Researcher: Which surface does the binder cover on this target, a flavin reductase from Virgisporangium, or possibly one domain of it?

The target sequence is MPEQAPPEHTPRRPDWICRDCQEPWPCPTRQAMLLDERRDQPVAVVLYLAGCYQEASTQLTDLGPDAVYDRMFGWLGARSK

The starting antibody Fv is VH: EVQLVESGGGLVQPGGSLRLSCAASGFTISSNQMHWVRQAPGKGLEWVASIKADVDYTSYADSVKGRFTISADTSKNTAYLQMNSLRAEDTAVYYCARESKEYDESTRIILIYMDYWGQGTLVTVSS VL: DIQMTQSPSSLSASVGDRVTITCRASQSIFLSLAWYQQKPGKAPKLLIYSASYLQSGVPSRFSGSRSGTDFTLTISSLQPEDFATYYCQQLYDPPVTFGQGTKVEIK

This is the structural model for those sequences.
């Protein structure tokens, strides 16, 4: 096996498909990773998702901005586990 | 019926320019990501560039960045590849291809594939 | 960049043979792999997408499978029209990359 970096679960542009699992991004795995990271770095996680929201709003134009917002942030209220 | 027809190939000197066209019918070109893929004589396939015109998304292979520009004219349902500063290694048959997506609800996976290709147009870069 | 390593580079086979072509990705691409057939002077033709889905109009003797980052195209009983060059392609992330091709020749 070639040396393997951990899966990053980052989005494939311009459709925002998870590169590692092909689910709509943020995929459930990425959401879990970000919820865990939020415990230690809550501002960094929110800023990262805000950048994603800004870019995705220009690319997911079939969705309205409210739908893109819900997609990027709506799962953050789902406390882990 | 979906069809893609490339045109604009020909013989050109190194350092010259050509503009390739990919005329689409049977679908609206801005609704799909479109690709240019080339094949040098006797060689394999090499991706060149992609565009999703409805969102102004473009991407390029490193070998052509700064020299090639992909664009689309939605009123003519046509994608273009502007090739500048051509080199001998750009000699190839250039295909355009359509990317399609299919969402599988049961697995929640988005399936991606290039289902339609044009017949290709030959670009020869030679002194 | 994701490299696609295809093997063999060429093979000779007889009509009726079972033919297997392998493609390995340099990293996980999940199911985002397609197989193409190309005959001389023609555009590539999609055979298999997402590792194992058969494109409409493609004979059922073609099949695809995946084990981790290893992907296989199988032709269960080679026909005269199947002598061609076959390419795998990842669509996981740009740059889109292809295997170097496998030429299937008559023995």
């Amino acid at each position: 096996m070639p040396e393997q970096a951990p899966p990053e679960h980052t989005p494939r542009r311009p459709d925002w498909i998870c590169r590692d699992c092909q689910e709509p991004w943020p995929c459930p795995t990425r959401q879990a990773m970000l919820l865990d990271e939020r415990r230690d770095q809550p501002v960094a996680v929110v800023l990262y998702l805000a950048g994603c929201y800004q870019e995705a709003s220009t690319q997911l134009t079939d969705l309205g901005p409210d739908a893109v917002y819900d997609r990027m942030f709506g799962w953050l209220g789902a406390r882990s586990k | 019926e979906v069809q893609l027809v490339e045109s604009g190939g020909g013989l050109v000197q190194p350092g010259g320019s050509l503009r390739l066209s990919c005329a689409a019918s049977g679908f609206t070109i801005s609704s799909n990501q479109m690709h240019w893929v080339r094949q040098a004589p006797g060689k394999g396939l090499e991706w060149v560039a992609s565009i999703k015109a409805d969102v102004d998304y473009t991407s390029y292979a490193d070998s052509v960045k700064g020299r090639f520009t992909i664009s689309a004219d939605t009123s003519k349902n046509t994608a273009y590849l502007q090739m500048n500063s051509l080199r001998a290694e750009d000699t190839a048959v250039y295909y355009c291809a359509r990317e399609s997506k299919e969402y599988d609800e049961s697995t929640r996976i988005i399936l991606i594939y290039m289902d339609y290709w044009g017949q290709g147009t030959l670009v020869t870069v030679s002194s | 960049d994701i490299q696609m390593t295809q093997s063999p580079s060429s093979l000779s086979a007889s009509v009726g043979d079972r033919v297997t072509i392998t493609c390995r990705a340099s990293q996980s691409i999940f199911l985002s792999l397609a197989w193409y057939q190309q005959k001389p002077g023609k555009a590539p033709k999609l055979l298999i997408y997402s590792a194992s889905y058969l494109q409409s109009g493609v004979p059922s003797r073609f099949s695809g499978s995946r084990s981790g980052t290893d992907f296989t195209l199988t032709i269960s009983s080679l026909q005269p029209e199947d002598f061609a060059t076959y390419y795998c392609q990842q669509l996981y992330d740009p740059p889109v990359t292809f295997g170097q091709g496998t030429k299937v020749e008559i023995k």

Modeller: Mostly a charge-rich loop from Arg12 to Pro24, plus helical Gln59 and nearby Thr61. Binder residues are marked HC or LC, for heavy or light chain, and numbered sequentially; unmarked residues are the target's. All structures and mutation effects here come from prediction, not measurement.

Researcher: The first step is HC D54T + HC Y57F + LC L91I. HC Asp54 grazes Thr61, HC Tyr57 rests on Arg13 and Pro14, and the LC Leu91 backbone hydrogen-bonds to Arg12. Should we expect weaker binding than with the parent sequence, the best design so far?

Modeller: Yes, weaker binding is expected. The variant has no reliable pose, and no single mutation can be blamed.

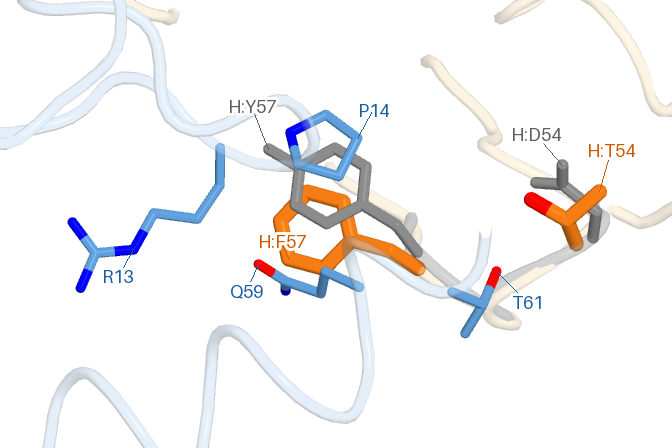
HC Y57F and HC D54T overlaid on the parent's pose near Arg13, Pro14, Gln59 and Thr61, with old side chains gray, new ones orange and target residues blue. Here and below, any dashes link polar atoms that lie close in one sampled model; some don't hold up in repeat predictions, and the text doesn't count them.

Researcher: LC Asp93 lies against Arg19 in a salt bridge. What happens to affinity with LC D93L?

Modeller: Predicted affinity falls, and the pose becomes uncertain. Leucine is similar in size but uncharged, so the lost pairing probably matters.

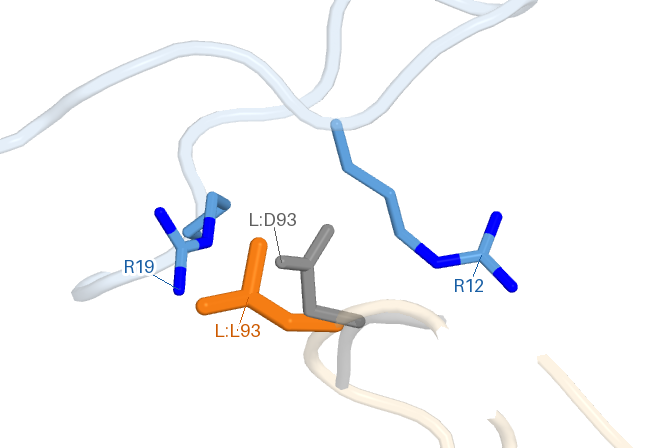
LC D93L overlaid on the parent's pose near Arg12 and Arg19.

Researcher: HC Glu99 forms a salt bridge with Arg12 but sits near the like-charged Asp15. Does HC E99D improve the binder?

Modeller: It appears not; predicted binding worsens, with no dependable pose. Aspartate keeps the charge but is one carbon shorter, perhaps too short to reach Arg12.

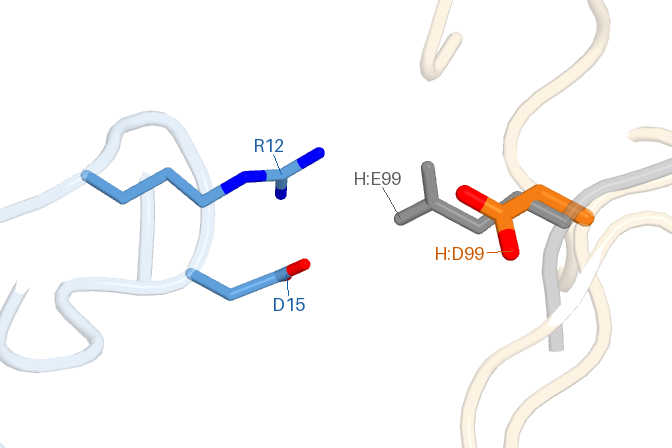
HC E99D overlaid on the parent's pose near Arg12 and Asp15.

Researcher: LC Phe30 covers Asp20, Cys21 and Gln22, LC Leu31 brushes Gln22, and HC Tyr57 meets Arg13 and Pro14. Is HC Y57L + LC F30I + LC L31Q an improvement?

Modeller: No, it is a predicted setback, without a settled pose. Removing two aromatic rings may cost packing, though the mutations' effects cannot be separated.

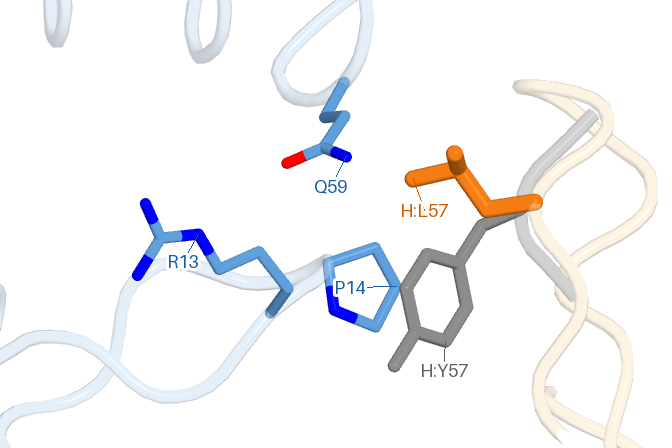
HC Y57L overlaid on the parent's pose near Arg13, Pro14 and Gln59.

Researcher: HC Y57D alone replaces the ring against Arg13 and Pro14. True or false: this variant binds less tightly?

Modeller: True, as modelled, and its placement is unclear. A negative charge might seem to suit Arg13, but it probably cannot replace a broad face against proline.

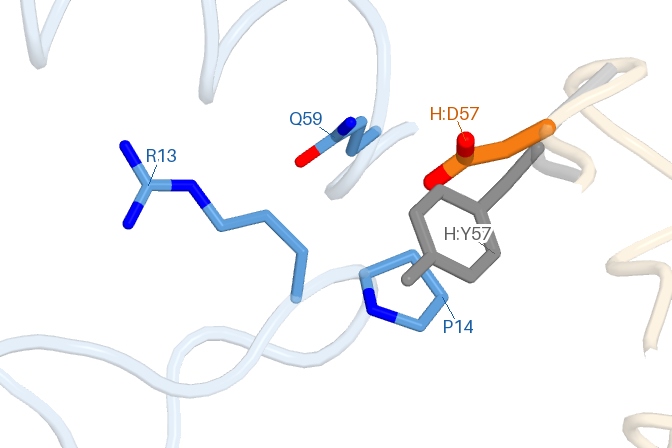
HC Y57D overlaid on the parent's pose near Arg13 and Pro14.

Researcher: Would LC F30K, changing the ring over Asp20, Cys21 and Gln22, help or hurt?

Modeller: Hurt, the prediction says, and no trustworthy pose emerges. Lysine could in principle pair with Asp20, but this stretch seems to prefer a flat surface.

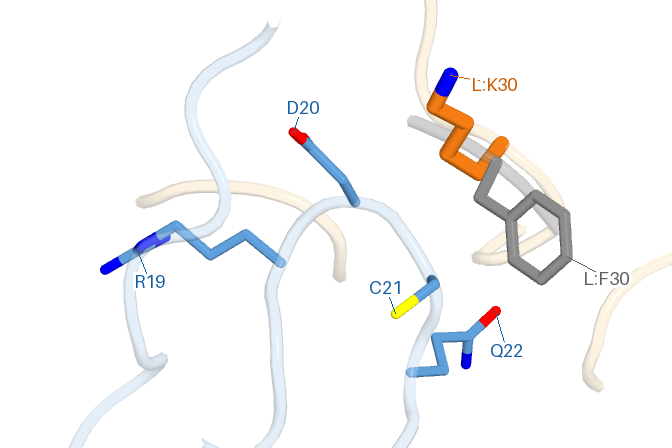
LC F30K near Asp20, Cys21 and Gln22.

Researcher: HC Y57T puts threonine where tyrosine contacts Arg13 and Pro14. Would you anticipate weaker binding?

Modeller: Yes, weaker binding is anticipated, again with an uncertain pose. Threonine keeps a hydroxyl but likely lacks the reach and area of tyrosine.

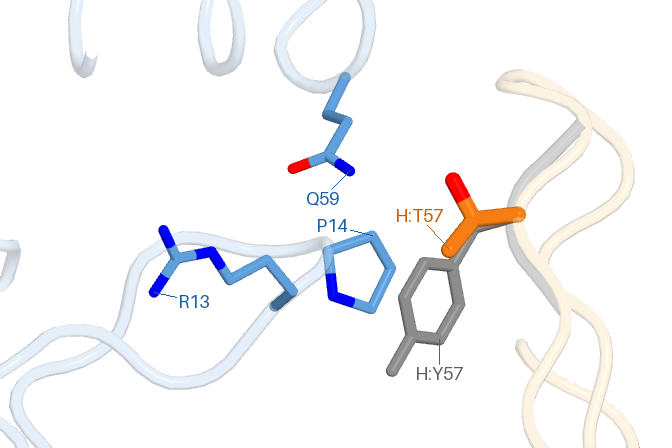
HC Y57T overlaid on the parent's pose near Arg13 and Pro14.

Researcher: What does LC D93Y, replacing Arg19's salt-bridge partner, do to affinity?

Modeller: Computed affinity drops, and the complex is poorly defined. Tyrosine can stack against arginine, but it fares poorly as leucine does, suggesting this position needs its charge.

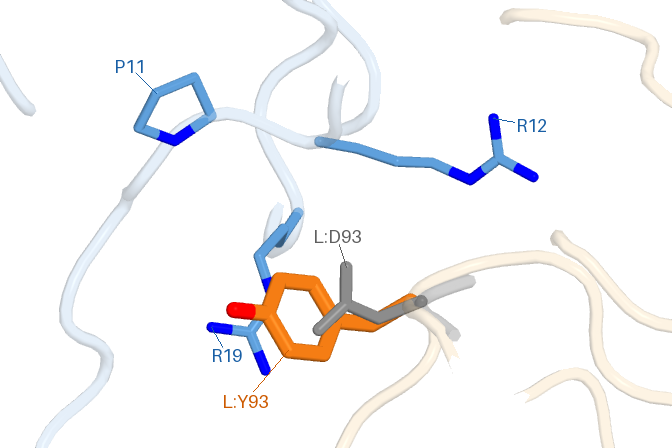
LC D93Y overlaid on the parent's pose near Arg12 and Arg19.

Researcher: LC Tyr92 leans on Arg19 and Asp20 and hydrogen-bonds to the latter. Is the binder improved by LC Y92Q?

Modeller: It appears so in the prediction, and this becomes the parent sequence. LC Gln92 gives up Asp20 but still touches Arg19 and hydrogen-bonds to that residue's backbone, while its own backbone bonds to Arg12. The flexible amide may fit the loop's main chain better.

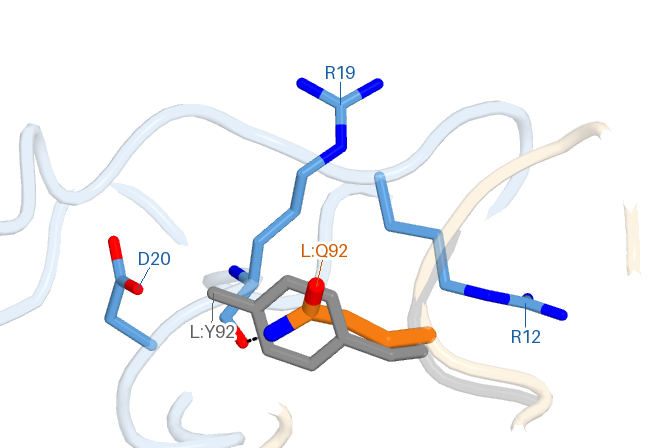
LC Y92Q near Arg12, Arg19 and Asp20.

Researcher: HC Arg108 lies against Glu23 in a salt bridge. Is HC R108P an advance on the new parent?

Modeller: No, predicted binding is far worse, with no credible pose. Proline removes the charge and constrains the backbone, possibly distorting the CDR-H3 loop.

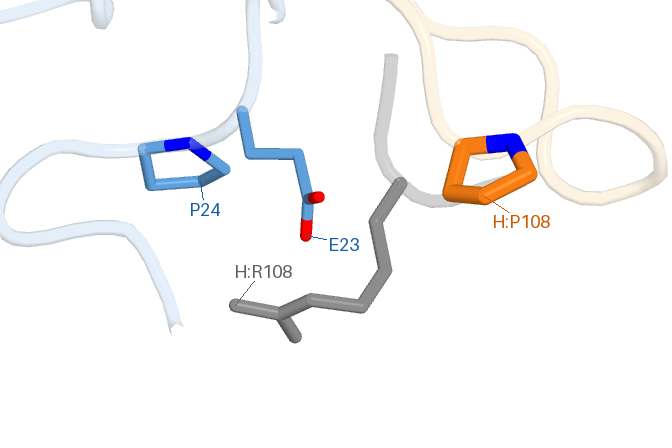
HC R108P overlaid on the parent's pose near Glu23 and Pro24.

Researcher: The LC Leu31 backbone now hydrogen-bonds to Gln22. True or false: LC L31Y loosens binding?

Modeller: True, and the predicted loss is large, leaving the pose unresolved. A backbone bond does not explain a side-chain preference, though the bulkier ring might crowd its surroundings.

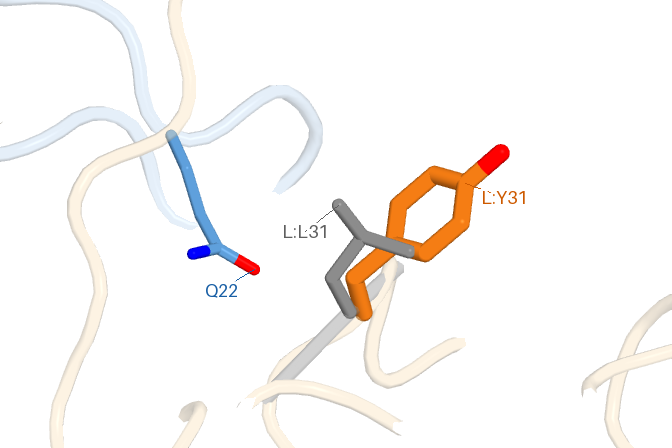
LC L31Y overlaid on the parent's pose near Gln22.

Researcher: HC Lys52 rests on Pro14. Would HC K52W help or hurt?

Modeller: It is predicted to hurt. Yet tryptophan touches both Pro14 and Asp15, and HC Lys101 gains contact with Ile17. The added packing may not make up for losing a positive charge near Asp15.

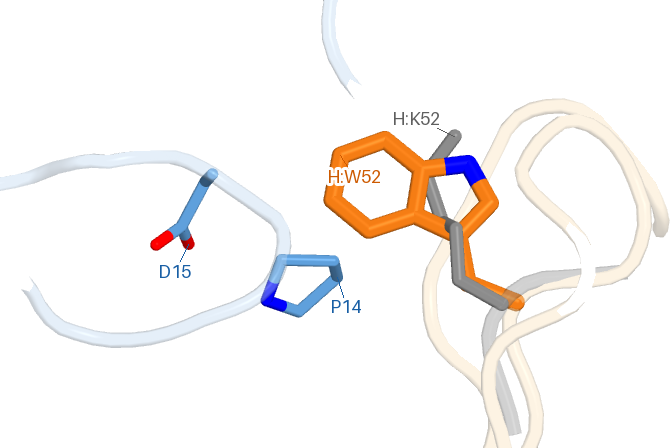
HC K52W near Pro14 and Asp15.

Researcher: HC Val55 sits against Gln59. Would you expect HC V55T to bind less well?

Modeller: No, I would expect better binding, and it is carried forward. Threonine keeps the Gln59 contact, while HC Gln33 now meets Pro14, and HC Lys52 gains a salt bridge with Asp15 and a hydrogen bond to the Gln59 backbone. A polar group of similar shape may let these neighbours settle.

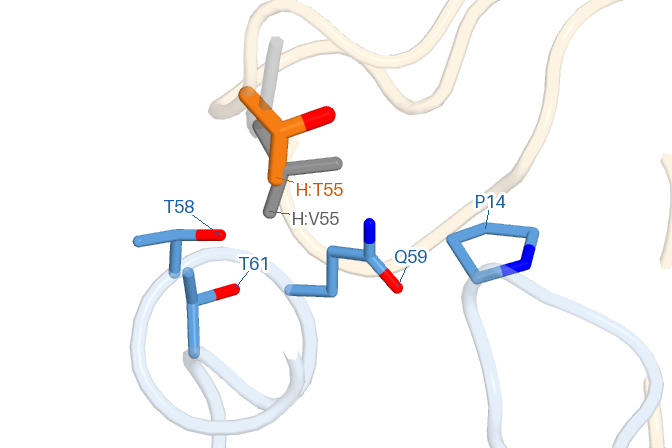
HC V55T near Pro14, Thr58, Gln59 and Thr61.

Researcher: HC Ile109 only skims Cys21 and Gln22. What happens to affinity with HC I109R?

Modeller: Modelled affinity rises, so this is the new parent sequence. Arginine lies against Gln22, although LC Leu31 and LC Ser32 lose their hydrogen bonds to that residue. A long polar side chain plausibly suits this spot, but the contacts alone do not explain the gain.

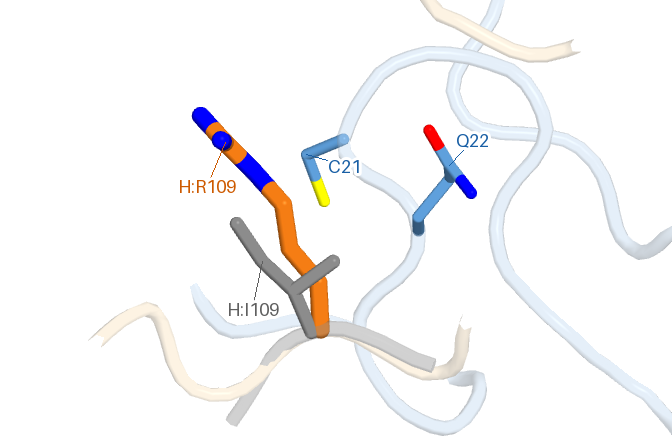
HC I109R near Cys21 and Gln22.

Researcher: LC Gln92 touches Arg19 and hydrogen-bonds with it and Arg12. Does reverting it with LC Q92Y improve the binder?

Modeller: Apparently not; computed binding worsens, so glutamine stays. Tyrosine keeps contact with Arg19 and bonds to Asp20, and LC Ser32 regains Gln22. However, the Arg12 bond goes, along with an HC Ile110 bond to Gln22 and LC Asp93's packing on Arg19, which may outweigh those gains.

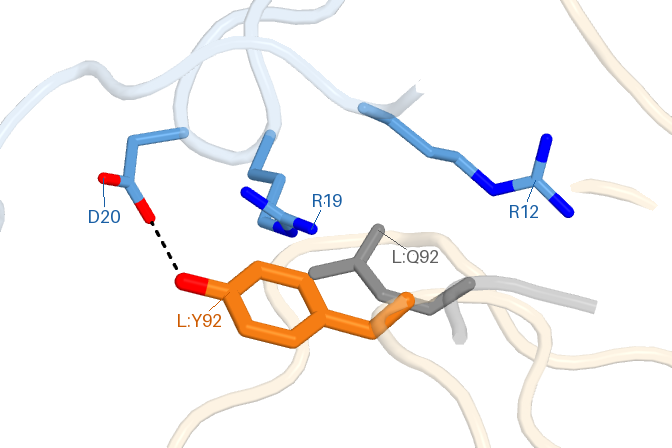
LC Q92Y near Arg12, Arg19 and Asp20.

Researcher: Is LC Q92Y + LC P94E + LC P95K an improvement? LC Gln92 engages Arg12 and Arg19, while neither proline has a steady target contact.

Modeller: Yes, a predicted improvement, and all three are kept. LC Glu94 lies against Arg12 and Arg13, hydrogen-bonds to the Arg13 backbone and forms a salt bridge with Arg19. LC Tyr92 contacts Arg19 and Asp20, and HC Arg109 and LC Ser32 gain hydrogen bonds to Gln22, while LC Lys95 makes no lasting contact.

Since LC Q92Y alone is unfavorable, the proline replacements presumably bring the benefit. An acid among arginines is the likeliest reason, but the two are never tried separately, and a freer backbone could contribute.

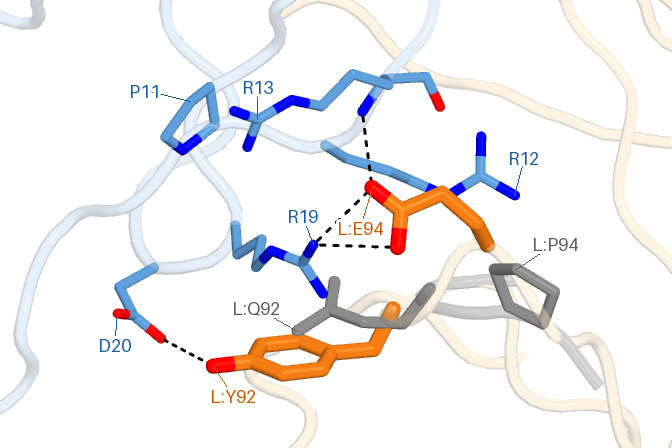
LC Q92Y and LC P94E near Arg12, Arg13, Arg19 and Asp20.

Researcher: Which design is best overall?

Modeller: That one, which differs from the start by HC V55T + HC I109R + LC P94E + LC P95K. Its predicted binding is far better, with a confidently modelled interface.

Its sequence is VH: EVQLVESGGGLVQPGGSLRLSCAASGFTISSNQMHWVRQAPGKGLEWVASIKADTDYTSYADSVKGRFTISADTSKNTAYLQMNSLRAEDTAVYYCARESKEYDESTRRILIYMDYWGQGTLVTVSS VL: DIQMTQSPSSLSASVGDRVTITCRASQSIFLSLAWYQQKPGKAPKLLIYSASYLQSGVPSRFSGSRSGTDFTLTISSLQPEDFATYYCQQLYDEKVTFGQGTKVEIK

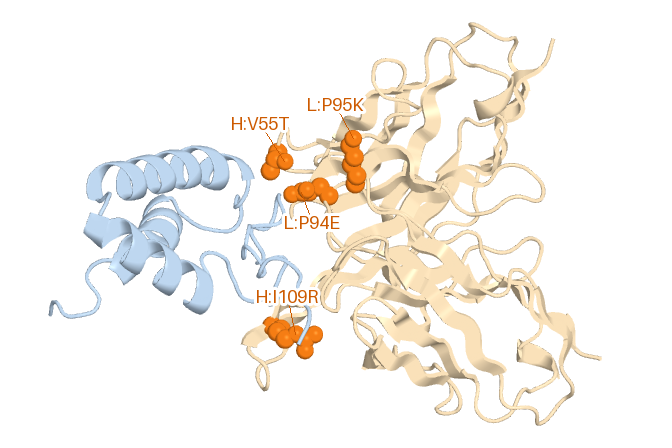
The whole final complex, with the target pale blue, the binder pale orange and side chains that differ from the start as orange spheres.

Researcher: So what does this target want from a binder?

Modeller: The predictions favor acids facing its arginines: HC Glu99 at Arg12, and LC Asp93 and LC Glu94 at Arg19. They favor lysines at HC 52 and HC 101 beside Asp15, and aromatic faces from HC Tyr57 on Arg13 and Pro14 and LC Phe30 along Asp20 to Gln22. HC Ile110 supplies hydrophobic packing on Ile17 and Pro24, while polar HC Thr55 and HC Arg109 suit Gln59 and Gln22. LC 92 depends on context, with glutamine preferred while the neighbouring prolines remain.

They disfavor shortening HC Glu99, neutralizing LC Asp93, replacing the rings at HC 57 and LC 30 with small or charged side chains, and putting tryptophan at HC 52. The largest predicted losses come from proline at HC 108 and tyrosine at LC 31.